A phenylalanine on one strand of the target, a bacterial MoaD/ThiS family protein, offers its ring to an 82-residue helical minibinder. Nearby lie a methionine and a leucine, with arginines flanking this nonpolar patch.

Target sequence: MVTVKIIFRGELTRWAGRREVEAELPTGSTIQALGKKLALLCGDSFAKHALTKAGSFQPHVAVFADGVHIGRLNGTQTVLTDGKVELMLLPTYEGG

Starting binder: MSRDEKITKGKEYKAEIKKQLRDHAKSGNIEILYDAFANLLKFVTVTEDHEDPELSRLYGESFGLGMLLQKTLDEAEARQNQ

Computed backbone of the complex, before any changes:
Amino acid sequence: MVTVKIIFRGELTRWAGRREVEAELPTGSTIQALGKKLALLCGDSFAKHALTKAGSFQPHVAVFADGVHIGRLNGTQTVLTDGKVELMLLPTYEGG
Amino acid sequence: MSRDEKITKGKEYKAEIKKQLRDHAKSGNIEILYDAFANLLKFVTVTEDHEDPELSRLYGESFGLGMLLQKTLDEAEARQNQ
């Protein structure tokens, strides 16, 4: 199992109802698989604003794995192989 | 971190991101944009406390830079994946 600590920034904190959450996923899971787990953990408000219907992250949500933008890695197909990973979710716009 | 230190750091991160955007415009090197996103995260982090008017103003500026960075990255990634 890999432990993923998800830290929400900006309005995502409000939609998730908390500043952070921890999830456990099988070793080898992708960041894409995490989106579906977050929908279950954080509820409909978060899912509506941060995820697509398919459970992927919306384009405006920047995702950092241990401080590295996932575009520098393998995007949403980035594999979670360490025992503990810190993800940070930053919306790149505020509805205004 | 004190108010003055947050303001100083916020201004430094803003300036670094603006420089990185100019450098990317000259070189086309997408790695510069990823570095700029790391600075954006720091910029947001140091300024997101809204009790001070100057920090609140800097936090507002981070939205504009974030939107510009995201648009620039999307265009660069599209070009790279052709």

The binder's second helix covers that patch, target F64, M88 and L90, and reaches target R9 and R72. Its third helix meets the target's tail around T92. All structures and changes in binding here are computed, and none has been confirmed by measurement. Each variant mutates the best design so far and is compared with it.

Should I expect K71E to boost binding? Binder K71, on the third helix, makes no steady target contact.

Result: No, expect essentially no change. The glutamate makes no steady contact either, which probably explains why reversing the charge matters so little. The starting design stays.

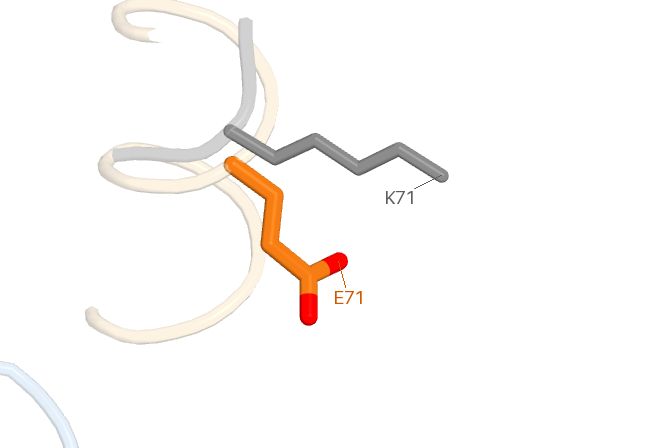
K71E, with no target residue near enough to draw; close-ups show the old side chain in gray, the new in orange and target residues in blue. Only one of the repeated predictions is pictured each time, with dashes for its possible hydrogen bonds; only those that persist from model to model count as bonds in the text.

Is E48I predicted to be deleterious to binding? Binder E48, on the second helix, forms a salt bridge with target R9.

Result: Yes, severely, and it is dropped. The variant has no reliable modelled position on the target. Isoleucine cannot pair with arginine, so an electrostatic anchor is probably lost.

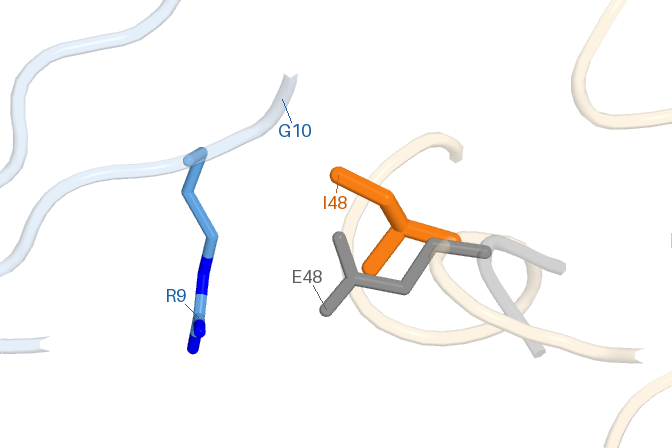
E48I with target R9 and G10.

Briefly: F37M and predicted binding? Binder F37, on the second helix, rests against target A62, F64 and H69.

Result: Improves it, and F37M is carried forward. Methionine keeps F64 and H69 but leaves A62. Binder L41 now reaches target L90, and binder E48 hydrogen-bonds to the backbone of target G10. A flexible chain may let the helix settle better than a rigid ring does.

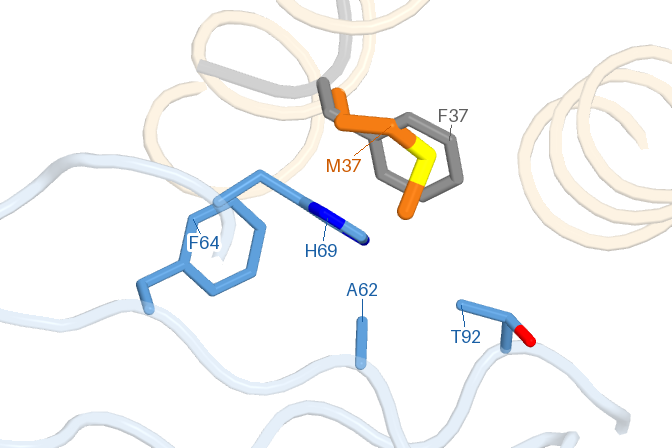
F37M with target A62, F64, H69 and T92.

Would M37E be expected to raise or lower binding? Binder M37 lies against target F64 and H69.

Result: Lower it sharply, most likely, so methionine stays. No dependable bound arrangement emerges. Glutamate is similar in length, but burying its charge beside a phenylalanine is probably costly.

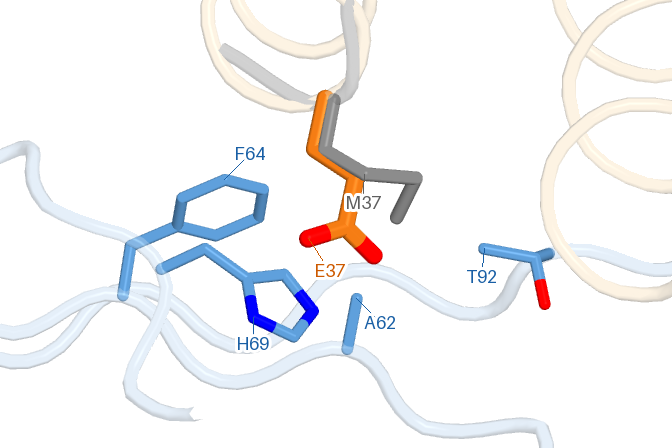
M37E, laid onto the earlier design's pose, with target A62, F64, H69 and T92.

Would you expect G66H to loosen the binder's hold? Binder G66, on the third helix, only grazes target T92.

Result: Yes, the predicted hold loosens, and glycine stays. Histidine contacts target L90, P91 and T92 and hydrogen-bonds to the P91 backbone, while binder F63 gains target Y93. However, binder L41 loses target L90, and binder E48 and M67 lose their hydrogen bonds to the target backbone. The added bulk seems to displace better interactions.

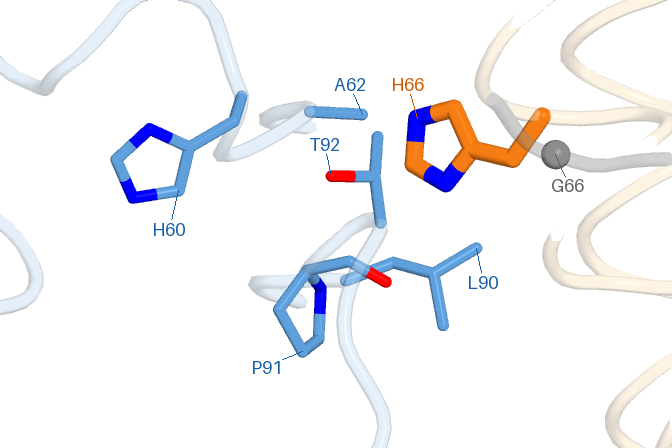
G66H with target H60, A62, L90, P91 and T92.

In predicted binding, is Y34N with F63Q an improvement or a regression? Binder Y34, on the second helix, lies against target H69, G71 and R72 and hydrogen-bonds to the G71 backbone. Binder F63, on the third, touches target E94.

Result: A large regression, and neither is kept. The complex cannot be modelled with confidence. Losing tyrosine's broad ring is a plausible cause, but the two mutations cannot be separated.

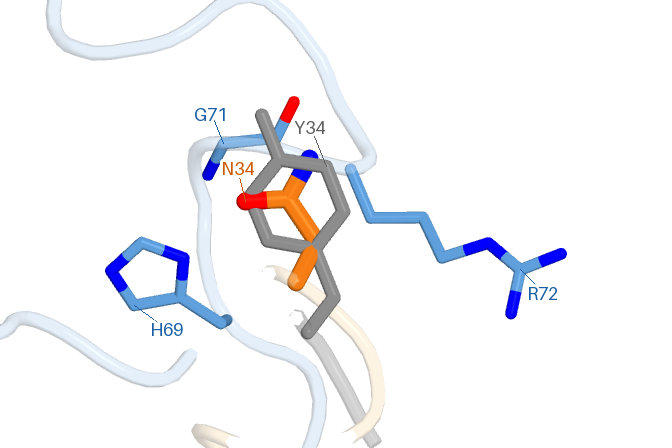
Y34N with target H69, G71 and R72.

Should I expect L41I to boost binding? Binder L41, on the second helix, nestles among target F64, M88 and L90.

Result: No, expect a steep decline; leucine stays. Isoleucine keeps F64 and M88 but loses L90. Binder E48 gives up the target G10 backbone and gains a salt bridge with target R19, and binder F63 meets target G10 and P91. Branching next to the backbone may shift how the helix sits.

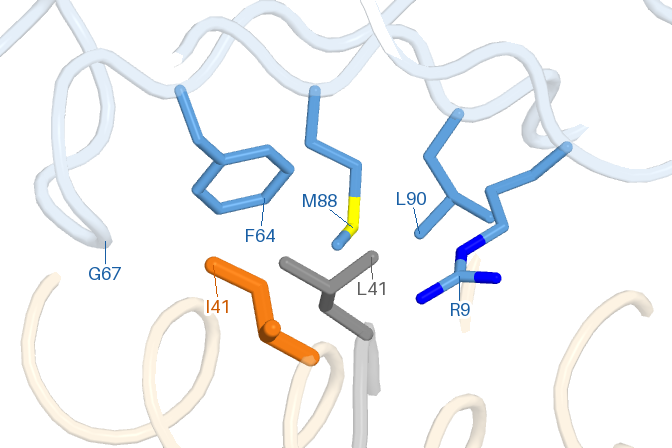
L41I with target R9, F64, G67, M88 and L90.

Is L41A with T45S predicted to be deleterious? Binder L41 contacts target F64, M88 and L90, while binder T45, a turn away, only brushes target R9 in this design.

Result: Yes, and the pair is dropped. Alanine keeps F64 and M88 but misses L90, and serine still just brushes R9. Reduced nonpolar packing may be responsible, though either mutation could contribute.

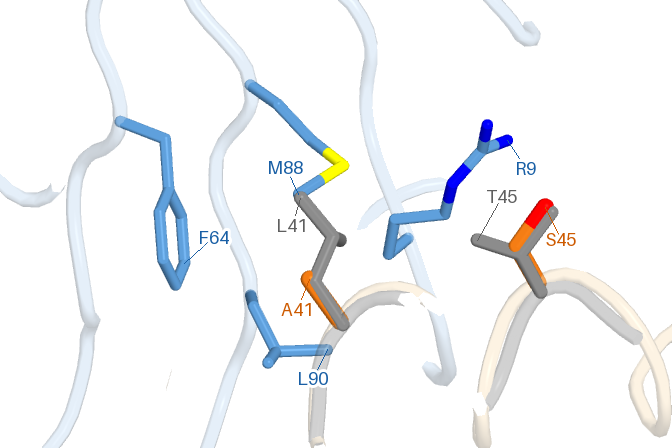
L41A and T45S with target R9, F64, M88 and L90.

Briefly: L41A with F63H, and predicted binding? Binder L41 sits against target F64, M88 and L90, and binder F63 against target E94.

Result: Improves it, and both join F37M. Alanine touches only F64, and histidine makes just glancing contact with target T92. These sparser contacts do not explain the gain, and this variant alone cannot assign the credit.

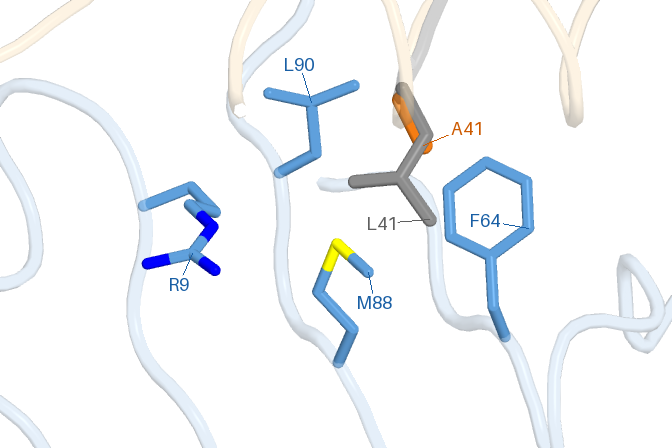
L41A with target R9, F64, M88 and L90.

Would A38V with V44A be expected to raise or lower binding? On the binder's second helix, A38 skims target F64 and G67, and V44 leans on target L90.

Result: Lower it greatly, most likely, so both are discarded. The new valine adds no real contact, and the new alanine scarcely reaches L90. Lost packing at 44, crowding at 38 or both could be responsible.

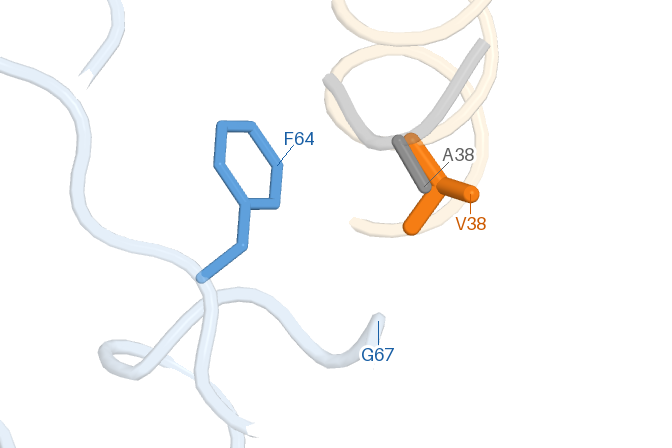
A38V with target F64 and G67.

Would you expect M37L to loosen the binder's hold? Binder M37 contacts target F64 and H69.

Result: Yes, the predicted hold loosens greatly, and methionine stays. Leucine touches the same residues, and binder Q70 gains target H60, so the contacts do not explain the loss. Methionine's slim, unbranched chain may fit where both a fork and a ring are awkward.

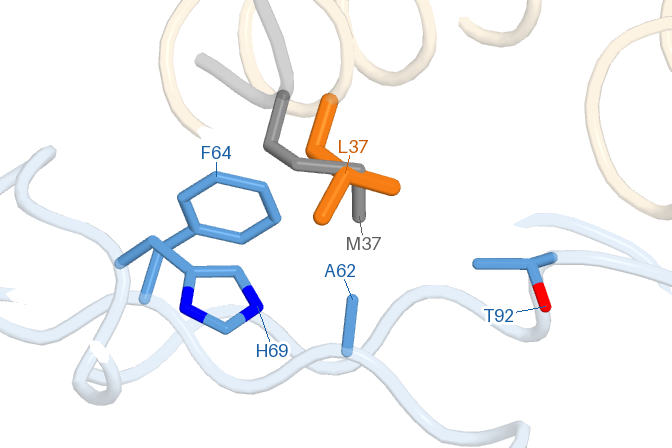
M37L with target A62, F64, H69 and T92.

In predicted binding, is Q70M an improvement or a regression? Binder Q70, on the third helix, rests on target T92 and hydrogen-bonds to it.

Result: A large regression, so glutamine stays. Methionine contacts target A62 and T92 but loses the hydrogen bond, which is the likely cost. Binder Y59 gains a hydrogen bond to the target G10 backbone, while binder E31, Y34 and T45 shed contacts with target R72, H69 and R9, respectively.

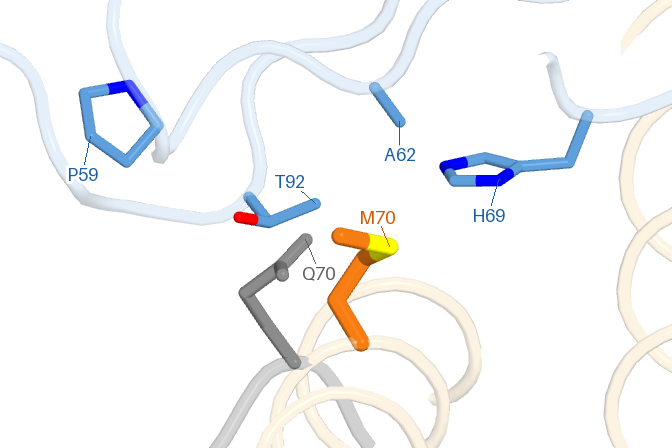
Q70M with target P59, A62, H69 and T92.

Should I expect I17L to boost binding? Binder I17, on the first helix, has no steady contact with the target.

Result: No, expect a large decline; isoleucine stays. Leucine makes no steady contact either, so the interface offers no explanation. The mutation may disturb packing among the binder's own helices.

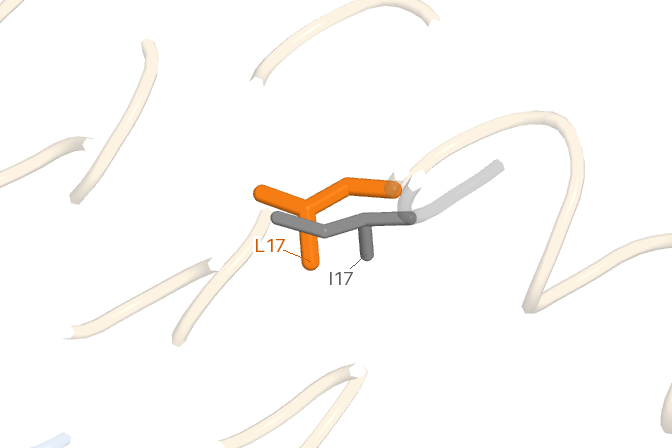
I17L, with no target residue near enough to draw.

Is E31D with Y34V predicted to be deleterious? Binder E31, on the second helix, forms a salt bridge and a backbone hydrogen bond with target R72. Binder Y34 covers target H69, G71 and R72.

Result: Yes, severely, and neither is kept. No trustworthy placement on the target is found. Aspartate has less reach and valine less surface, so either could weaken the grip around R72.

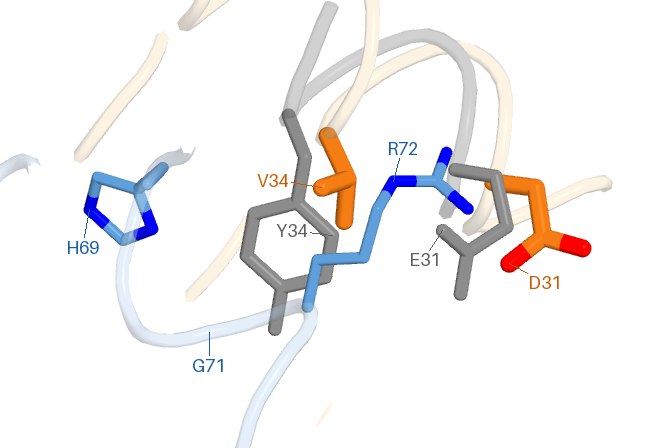
Y34V and E31D with target H69, G71 and R72.

Briefly: Q70E and predicted binding? Binder Q70 lies against target T92 and shares a hydrogen bond with it.

Result: Impairs it greatly, so glutamine stays. The bound arrangement becomes uncertain. Glutamate keeps the shape but adds a charge and, like methionine, lacks the amide hydrogen-bond donor, suggesting that a neutral polar group suits this spot.

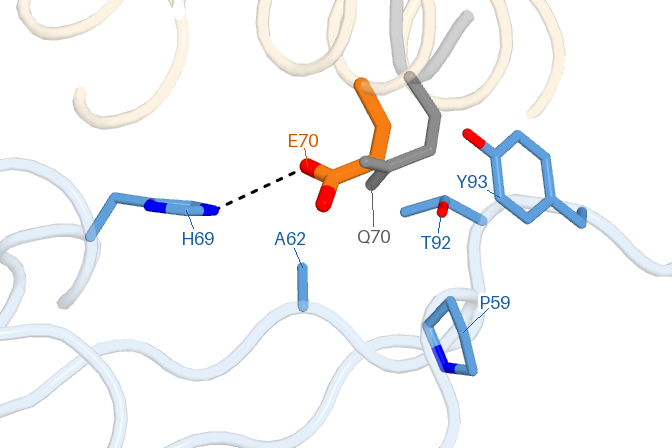
Q70E with target P59, A62, H69, T92 and Y93.

Would A41L be expected to raise or lower binding? Binder A41 touches only target F64.

Result: Raise it, most likely, and leucine is kept. It contacts target F64 and M88, probably filling the patch better, although binder E31 and E48 lose backbone hydrogen bonds and binder T45 packs less against target R9. With leucine restored, the earlier gain appears to belong to F63H.

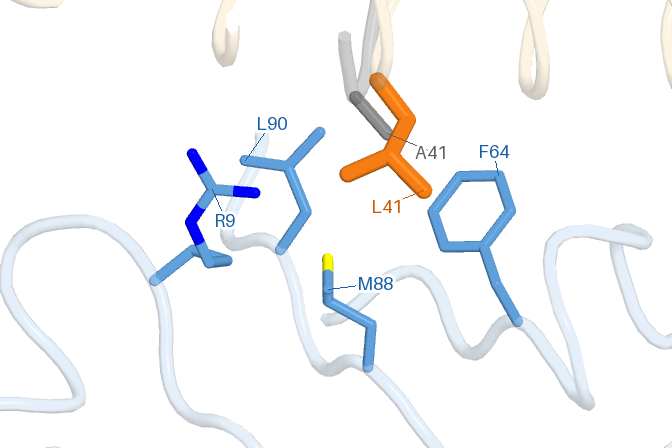
A41L with target R9, F64, M88 and L90.

Would you expect L40I to loosen the binder's hold? Binder L40, on the second helix, presses against target L90.

Result: Yes, the predicted hold loosens greatly, and leucine stays. Isoleucine hardly reaches L90, while binder E31 trades packing against target R72 for a backbone hydrogen bond. As at 41, branching near the backbone probably puts the bulk in the wrong place.

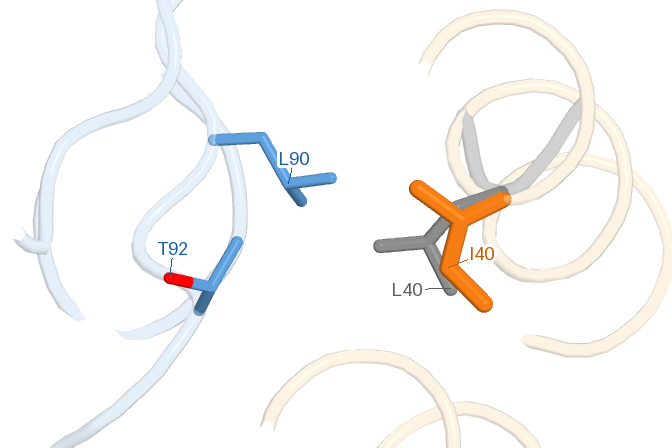
L40I with target L90 and T92.

The best design overall carries F37M and F63H. It has a confidently modelled interface and is predicted to bind far better than the starting design.

Final binder: MSRDEKITKGKEYKAEIKKQLRDHAKSGNIEILYDAMANLLKFVTVTEDHEDPELSRLYGESHGLGMLLQKTLDEAEARQNQ

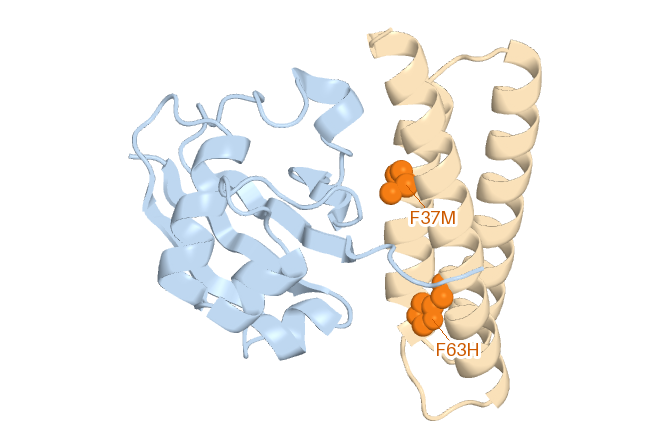
The whole final complex, with the target in pale blue, the binder in pale orange and side chains that differ from the start as orange spheres.

The predictions favor a closely fitted nonpolar center: binder M37 against target F64 and H69, L41 against target F64 and M88, and L40 and V44 against target L90. At the edges they favor acidic binder residues facing the target's arginines, E48 for R9 and E31 and D35 for R72. Binder T45 also hydrogen-bonds to target R9, and binder Y34 spreads its ring over target H69, G71 and R72. The support for E31, Y34, V44 and T45 comes from contacts and paired mutations, and for D35 from contacts alone.

Along the target's tail, the predictions favor glutamine at binder position 70 to hydrogen-bond with target T92, glycine over histidine at 66, and histidine over phenylalanine at 63, though contacts do not explain that last preference. They disfavor a negative charge at 37 or 70, losing the acid at 48, and seemingly mild swaps: isoleucine at 40 or 41, and leucine at 37 or even at 17, away from the interface.